A minibinder against an AMP-binding protein of Mycobacterium marinum

The surface covered by this 79-residue minibinder is a largely nonpolar face of an AMP-binding protein from Mycobacterium marinum, made of a short β-strand, the helices beside it and the adjoining loops.

Target sequence: MSIPAAFASVVAAHPHAPALTFEDHTWTYHDLDTASTQLAHHLLNYGAGPGAVVALLLPRSDHAILTILAILKTGAAYLPIDPHHPPTRIAFMLTDTTPPRSSPPPN

Starting binder sequence: SERERRRARLRRAAARAARELRRARTDEERRRVVEAFLRLAEELAADGDFSVRRIGGLAIITDLDSNEIYIAPSPRRPQ

Structure prediction before any mutation:
């Protein structure tokens, strides 16, 4: 199962549950799904997709997680210039329904 | 080729920016690192090898001849 498919399953099951909290901002699964899908459509227009490699220069944040999810939704390869955001860690963070989480995992 | 050299320069600048972002301790330091990278990307894009697009607080740099894309924060507008 791909990370986007696993995420979609959690959204379907728990759309209004908290998915991600950063600096007093909480994203539900539905909110994160909607925003990441919209961003994925923009990335597709800019050349993302299977065969593309996307490098991320964002600091650790909810915006970084959203963007990584969007990249994965396009089918592009995510190249972690920052080793703190590997795809498997993102999948764990977004599919773990253990409430509550106050911040992304440390290095 | 010159295109390959510009591509390599952008890759090296991206790697350097990532290392500096990991070490940065303030938002101002992070902004300066990103602005330096984006300035280089825009200079290289003037030769037509890259596009720079800004959307939703992000800058998206696309290598028009390869499938390499870089995503960085967009600089804030001055007041």
């Amino acid at each position: 199962m791909s990370i986007p498919a696993a995420f979609a399953s959690v959204v379907a099951a728990h759309p209004h549950a908290p998915a991600l909290t950063f600096e007093d901002h909480t994203w539900t699964y539905h909110d994160l799904d909607t925003a990441s899908t919209q961003l994925a459509h923009h990335l597709l227009n800019y050349g993302a997709g299977p065969g593309a490699v996307v490098a991320l220069l964002l600091p650790r944040s909810d915006h970084a997680i959203l963007t990584i999810l969007a990249i994965l939704k396009t089918g592009a390869a995510y190249l972690p210039i920052d080793p703190h955001h590997p795809p498997t860690r993102i999948a764990f963070m977004l599919t773990d329904t253990t409430p509550p989480r106050s911040s992304p995992p440390p290095n | 080729s010159e295109r390959e050299r510009r591509r390599a320069r952008l890759r090296r600048a991206a790697a350097r920016a990532a290392r500096e972002l990991r070490r940065a301790r303030t938002d101002e330091e992070r902004r300066r690192v990103v602005e330096a990278f984006l300035r280089l990307a825009e200079e290289l894009a003037a030769d037509g090898d890259f596009s720079v697009r800004r959307i939703g607080g992000l800058a998206i740099i696309t290598d028009l001849d390869s499938n390499e894309i870089y995503i960085a924060p967009s600089p804030r507008r001055p007041q």

The binder's third strand pairs with the target through backbone hydrogen bonds to Val53, Ala55 and Leu57. Its first two strands face the target helix bearing Leu39, His42 and Tyr46, while its two helices cover target Leu57, Pro59 and Ile81. All structures and outcomes here are computed, with each verdict resting on a predicted interface and not on an assay. Every design is made from, and compared with, the best one so far, called the parent.

The first design changes binder Asp65 to Arg, in a loop that makes no lasting contact with the target. Predicted affinity is essentially unchanged. The arginine also finds no partner, which probably explains the tolerance of a charge reversal, although binder Arg22 loses touch with target Asp82. The starting sequence remains the parent.

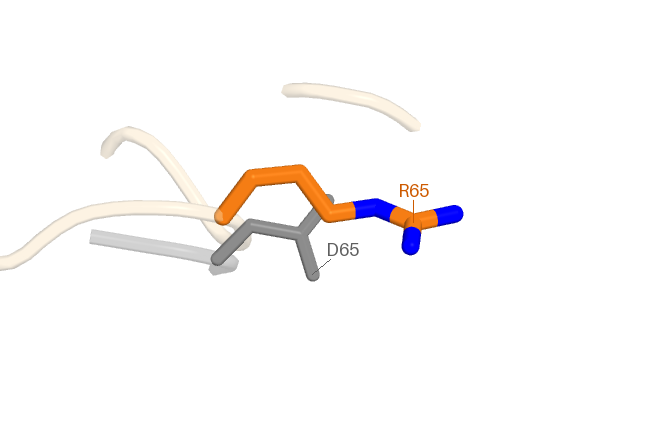
Binder Asp65 to Arg, with the old side chain in gray and the new in orange; target residues, blue in these close-ups, are too distant to appear here. Each close-up shows one of several predicted models, with close polar atoms joined by dashes; some don't hold up in repeat predictions, and the text doesn't count them.

In the binder's second strand, Leu58 lies against target Leu39 and Leu58. Mutating binder Leu58 to Gly is expected to reduce affinity, and the complex can no longer be modelled reliably. Glycine offers no side chain and makes a strand more flexible, either of which could be responsible.

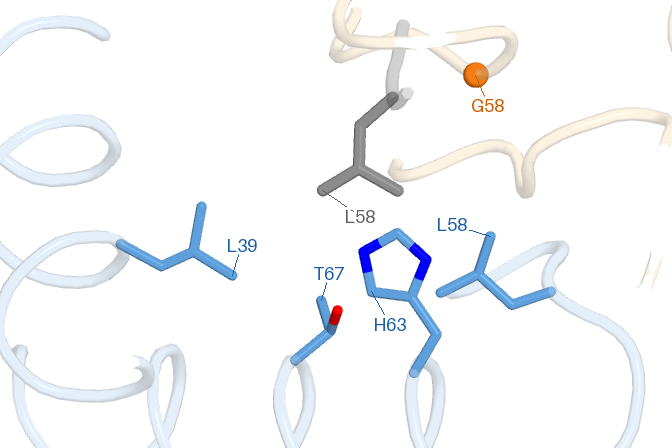
Binder Leu58 to Gly, overlaid on the parent's pose, with target Leu39, Leu58, His63 and Thr67.

The next design combines binder Leu58 to Val, Ile60 to Gln and Ile69 to Tyr. Besides the leucine contacts just described, this involves Ile60 against target Tyr46, and Ile69 against target Gly47, Ala48 and Val54. It underperforms badly in silico, with no dependable binding geometry. Polar groups on a nonpolar surface may be costly, but the three effects cannot be separated.

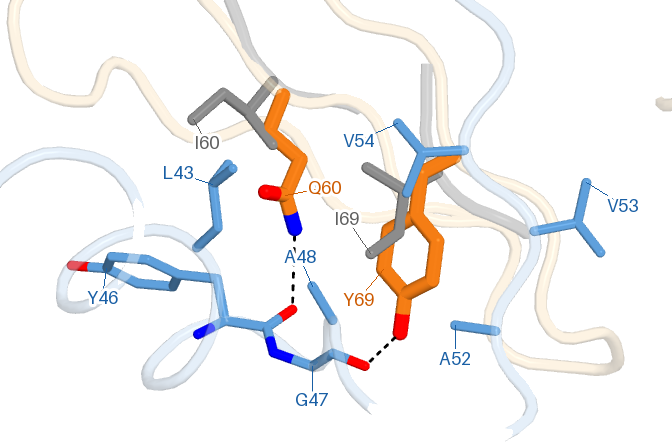
Binder Ile69 to Tyr and Ile60 to Gln, with target Leu43, Tyr46, Gly47, Ala48 and Val54.

Another design joins binder Gly56 to Leu, Leu58 to Ser and Ile69 to Phe. Gly56 is a loop residue with no regular partner, and the other two have the nonpolar contacts described above. Together these mutations are expected to enhance affinity. Binder Leu56 now meets target Gln38 and Leu39, and Ser58 hydrogen-bonds to target His63. Phe69 keeps the isoleucine's contacts and adds target Tyr46 and Ala52, while binder Ile71 loses contact with target Leu56. Broader coverage plausibly explains the gain, though this comparison cannot apportion it. The design becomes the parent.

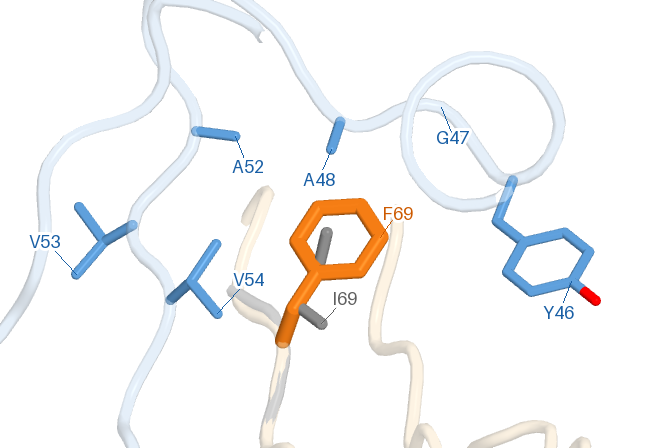
Binder Ile69 to Phe, with target Tyr46, Gly47, Ala48, Ala52 and Val54.

Binder Leu21 to His, Arg53 to Phe and Asn67 to Asp are then made together. In the parent, Leu21 touches target Leu57 and Arg53 lies along target Tyr46. Asn67 rests on target Ala52 and hydrogen-bonds to the backbones of Gly51 and Val53. Expected affinity falls sharply, and the binder's placement becomes uncertain. An aspartate side chain cannot donate a hydrogen bond as asparagine does, but either of the other mutations could matter as much.

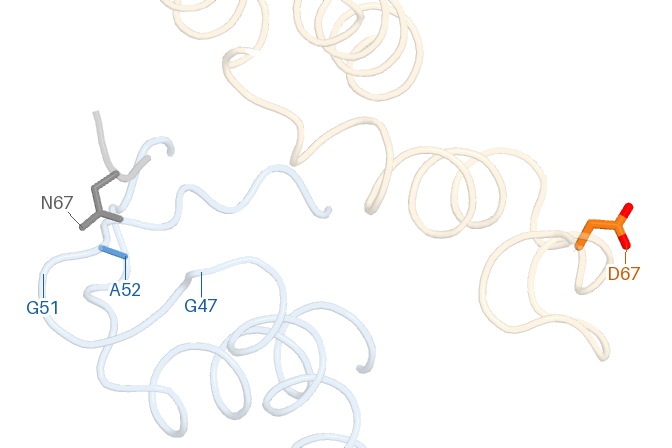
Binder Asn67 to Asp, overlaid on the parent's pose, with target Gly47, Gly51 and Ala52.

Binder Phe69 to Ile restores the original residue in place of a ring that spans target Tyr46, Gly47, Ala48, Ala52 and Val54. In silico, this design greatly underperforms the parent. Strand pairing survives, but isoleucine reaches neither Tyr46 nor Ala52, and binder Asn67 loses its bond to target Gly51. Contacts gained elsewhere do not compensate. The reversion shows that Phe69 matters in this parent, probably because its flat ring fills the site more completely.

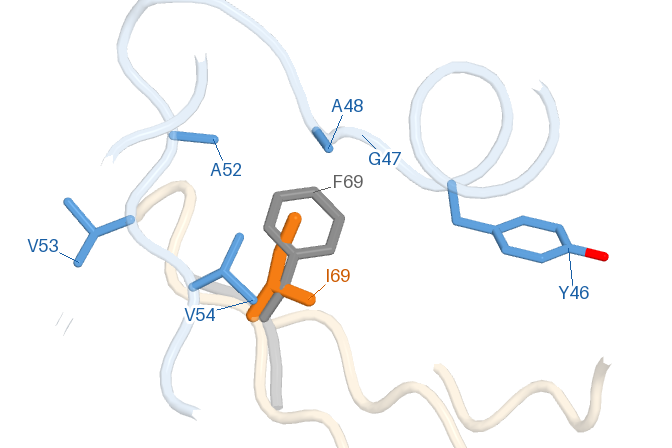
Binder Phe69 to Ile, with target Tyr46, Gly47, Ala48, Ala52 and Val54.

Farther along the same strand, binder Ile71 sits among target Leu43, Val54, Thr67 and Ile71. Shortening binder Ile71 to Val is expected to reduce affinity substantially. Valine retains the backbone hydrogen bonds but falls short of target Leu43 and Ile71, and the bond from binder Asn67 to target Gly51 disappears. Removing even one methylene group seems to leave this hydrophobic pocket underfilled.

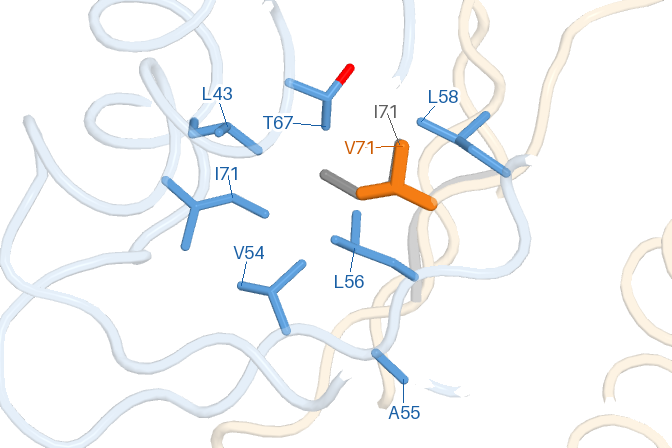
Binder Ile71 to Val, with target Leu43, Val54, Thr67 and Ile71.

Binder Val34, in the second helix, only grazes target Leu57. The design carrying Val34 to Tyr underperforms by a wide margin in silico. Tyrosine does settle against Leu57, and other contacts appear, but binder Arg30 leaves target Pro59 and binder Asn67 loses its bond to target Gly51. The large ring may gain its contact by shifting the rest of the binder.

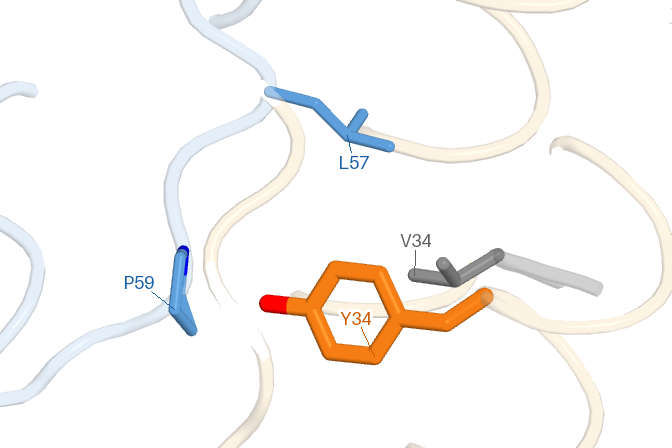
Binder Val34 to Tyr, with target Leu57 and Pro59.

In the first helix, binder Leu21 to Glu replaces a nonpolar neighbor of target Leu57 with an acid. This is expected to reduce affinity. The glutamate lies against target Arg60 instead, and although some new contacts form, binder Ala18 and Arg30 part from target Ile81 and Pro59, respectively. A nearby positive charge apparently does not repay the loss of leucine against leucine.

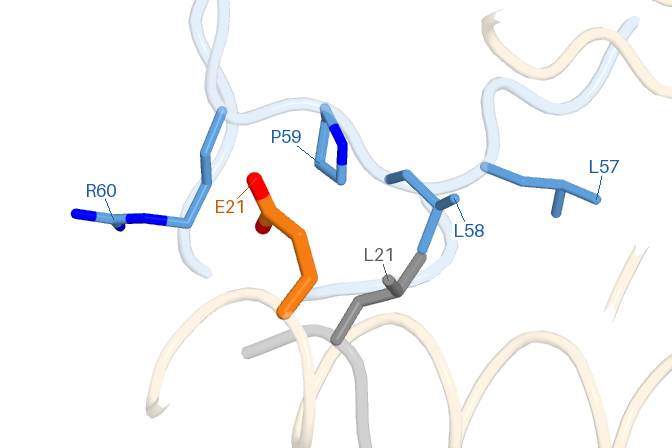
Binder Leu21 to Glu, with target Leu57, Leu58, Pro59 and Arg60.

Binder Phe69 to Asn puts a small amide where the ring covers target Tyr46 to Ala48, Ala52 and Val54. The design underperforms severely in silico and yields no trustworthy model of the complex. Asparagine is probably both too short and too polar for this patch.

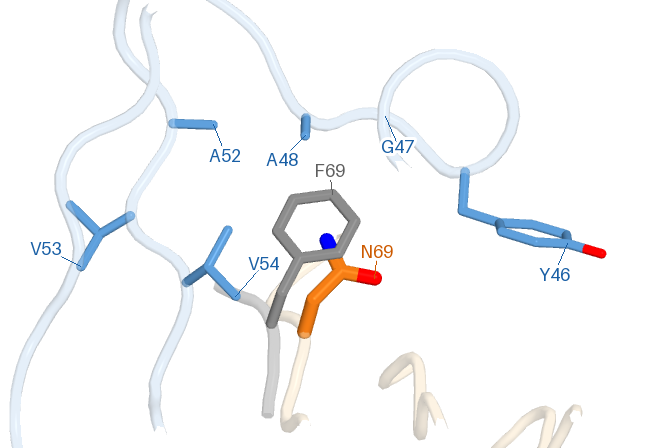
Binder Phe69 to Asn, with target Tyr46, Gly47, Ala48, Ala52 and Val54.

Three helical positions change together in binder Leu21 to Phe, Arg30 to Trp and Phe37 to Met. Leu21 and Phe37 adjoin target Leu57, and Arg30 leans on target Pro59. A large loss of affinity is predicted, with the binding mode left unresolved. All the replacements are hydrophobic, so shape may be the difficulty, though no single mutation can be blamed from this design.

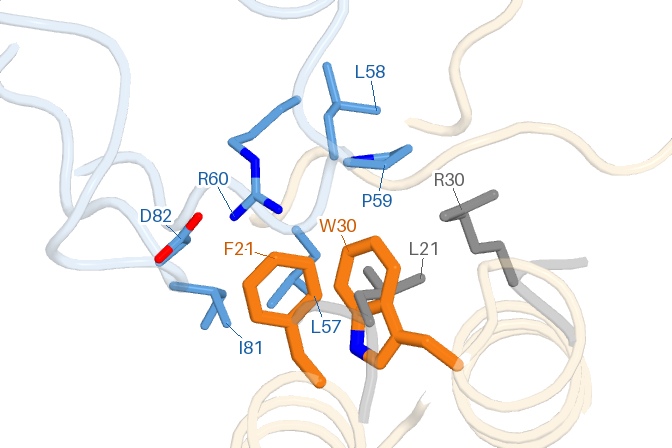
Binder Leu21 to Phe and Arg30 to Trp, with target Leu57, Pro59, Arg60 and Ile81.

Next come binder Ala14 to Val, Arg22 to Tyr and Asn67 to His. Ala14 brushes target Leu57 and Ile81, Arg22 brushes target Asp82 and Pro83, and Asn67 bonds to target Gly51 and Val53. The combination is expected to reduce affinity greatly. Val14 gains a firmer contact with target Ile81, and Tyr22 with Pro83 and His84, but His67 holds no stable contact and binder Arg30 leaves target Pro59. Fraying at the end of the paired strand is one possible cause.

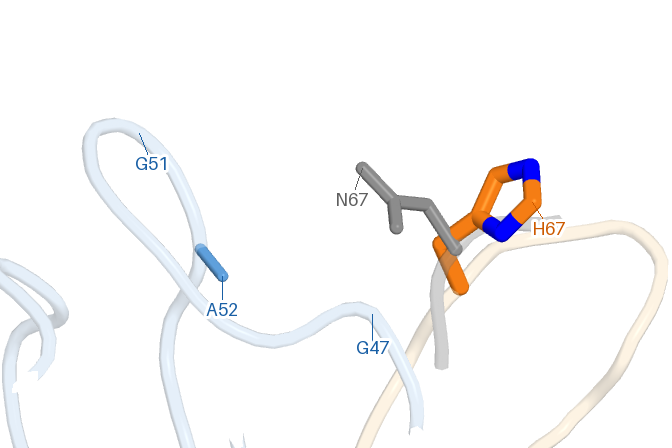
Binder Asn67 to His, with target Gly47, Gly51 and Ala52.

Binder Leu21 to Phe is also made alone, again replacing a side chain that meets target Leu57. It strongly underperforms in silico. The ring moves from Leu57 to target Pro59 and Ile81, while binder Arg30 loses Pro59. Phenylalanine and glutamate both give up Leu57, suggesting that this position needs leucine's shape as well as its nonpolar character.

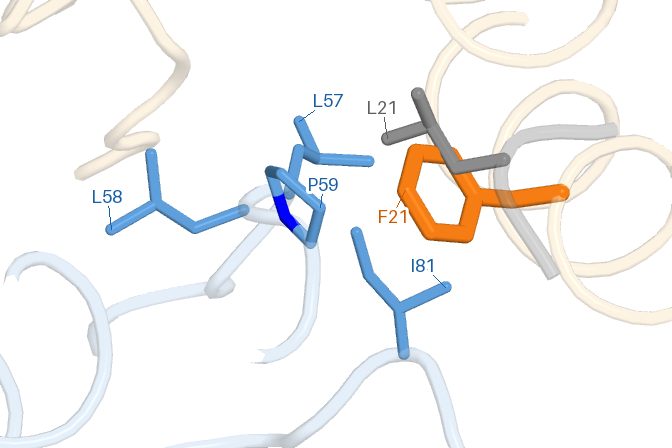
Binder Leu21 to Phe, with target Leu57, Leu58, Pro59 and Ile81.

In the first strand, binder Ile55 rests against target His42. With Ile55 to Asp, the design underperforms in silico. Aspartate hydrogen-bonds to target His42 and Tyr46, yet binder Leu21, Leu56 and Ile60 lose contact with target Leu57, Gln38 and Leu43, respectively. The new bonds may not cover the cost of stripping water from a carboxylate and loosening the packing elsewhere.

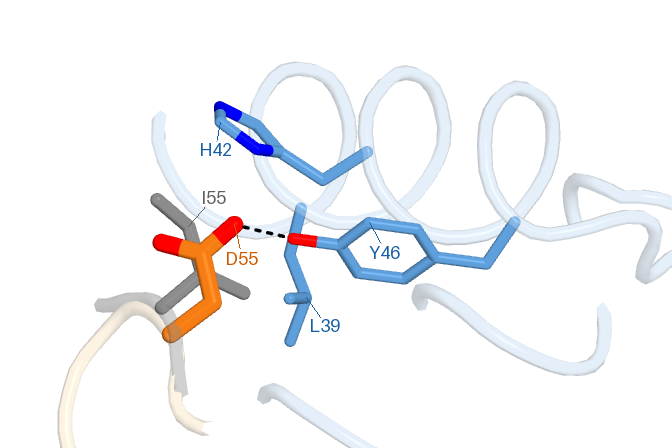
Binder Ile55 to Asp, with target Leu39, His42 and Tyr46.

Binder Tyr70 lies over target Ala55, between Phe69 and Ile71 on the pairing strand. Changing Tyr70 to Arg is expected to reduce affinity steeply, and the prediction no longer settles on a credible complex. A flexible, charged side chain may shield the paired backbones less well than an aromatic ring.

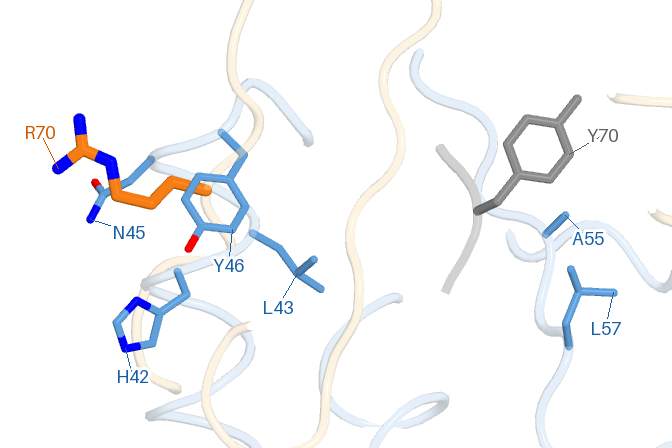
Binder Tyr70 to Arg, overlaid on the parent's pose, with target residues including Ala55 and Leu57.

Binder Phe69 to Tyr adds a hydroxyl to the ring that lies by target Tyr46, Gly47, Ala48, Ala52 and Val54. Predicted affinity drops far below the parent's. No reliable structure shows why, but the site may offer the hydroxyl neither room nor a hydrogen-bonding partner.

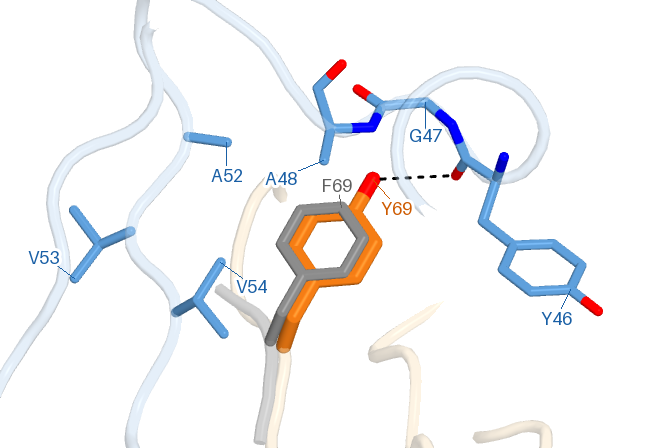
Binder Phe69 to Tyr, with target Tyr46, Gly47, Ala48, Ala52 and Val54.

Binder Thr62, in the second strand, makes only marginal contact with target Tyr46 in this parent. The Thr62 to Ile design outperforms it in silico. Isoleucine sits squarely against Tyr46, probably because it offers the ring more nonpolar surface while keeping the β-branching that suits a strand. This design becomes the parent.

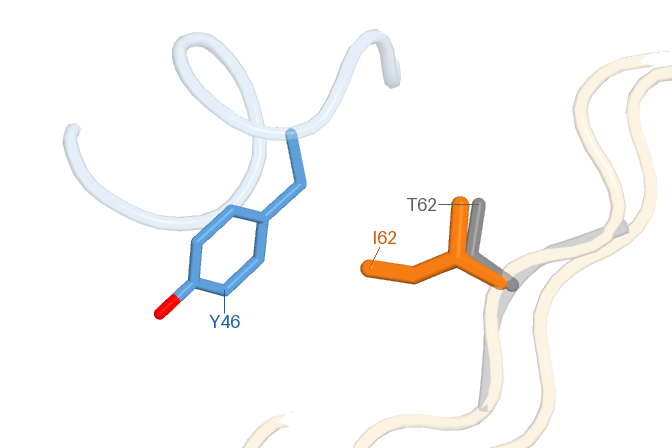
Binder Thr62 to Ile, with target Tyr46.

In the new parent, binder Ile55 touches both target His42 and Tyr46. Ile55 to Val is expected to enhance affinity. Valine keeps His42 and gives up Tyr46, so the contacts alone do not explain the gain. Unlike aspartate it remains nonpolar, and its smaller size may ease crowding around the tyrosine. The mutation is kept.

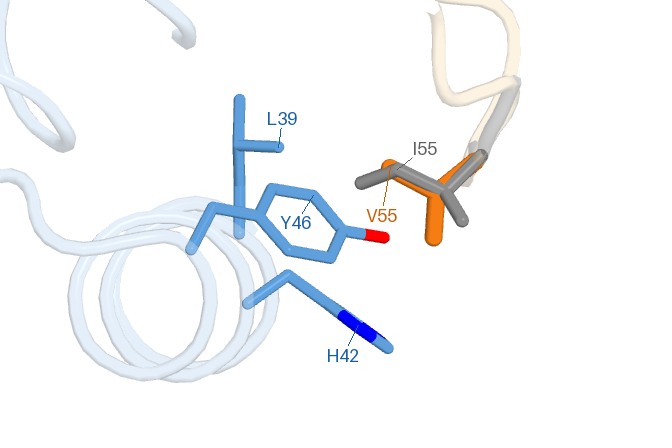
Binder Ile55 to Val, with target Leu39, His42 and Tyr46.

This design is the best overall. It carries Ile55 to Val, Gly56 to Leu, Leu58 to Ser, Thr62 to Ile and Ile69 to Phe, has a confidently modelled interface, and far outperforms the starting binder in silico.

Final binder sequence: SERERRRARLRRAAARAARELRRARTDEERRRVVEAFLRLAEELAADGDFSVRRVLGSAIIIDLDSNEFYIAPSPRRPQ

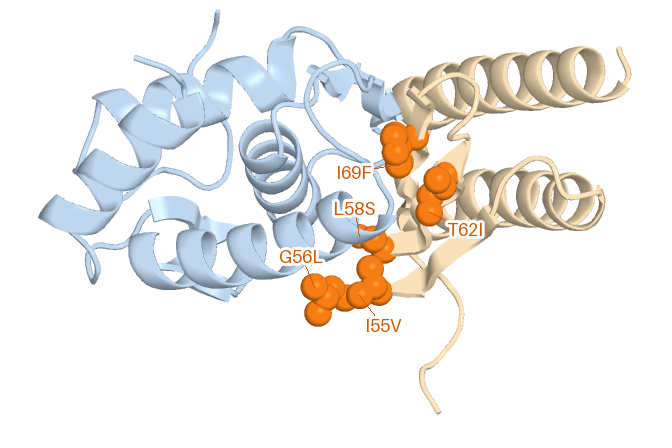
The final complex, with the target in pale blue, the binder in pale orange and the side chains that differ from the start as orange spheres.

For this target, the predictions favor a binder strand paired with target Val53 to Leu57 and carrying closely fitted side chains. Binder position 69 prefers phenylalanine to isoleucine, asparagine or tyrosine, position 71 prefers the reach of isoleucine, and position 70 prefers tyrosine to arginine. Binder Asn67 appears to secure the end of the pairing, though it is never mutated alone.

Along the target helix, the predictions favor nonpolar partners, with isoleucine at binder position 62 against Tyr46 and the smaller valine at 55 against His42. Binder Leu56 by target Leu39 and Ser58 by target His63 belong to the best design, but their separate contributions are unknown. Over target Leu57, leucine is the preferred residue at binder position 21. The changes to avoid are glycine at binder position 58, acids at 21 or 55, bulky rings at 21 or 34, and new contacts gained at the expense of existing packing.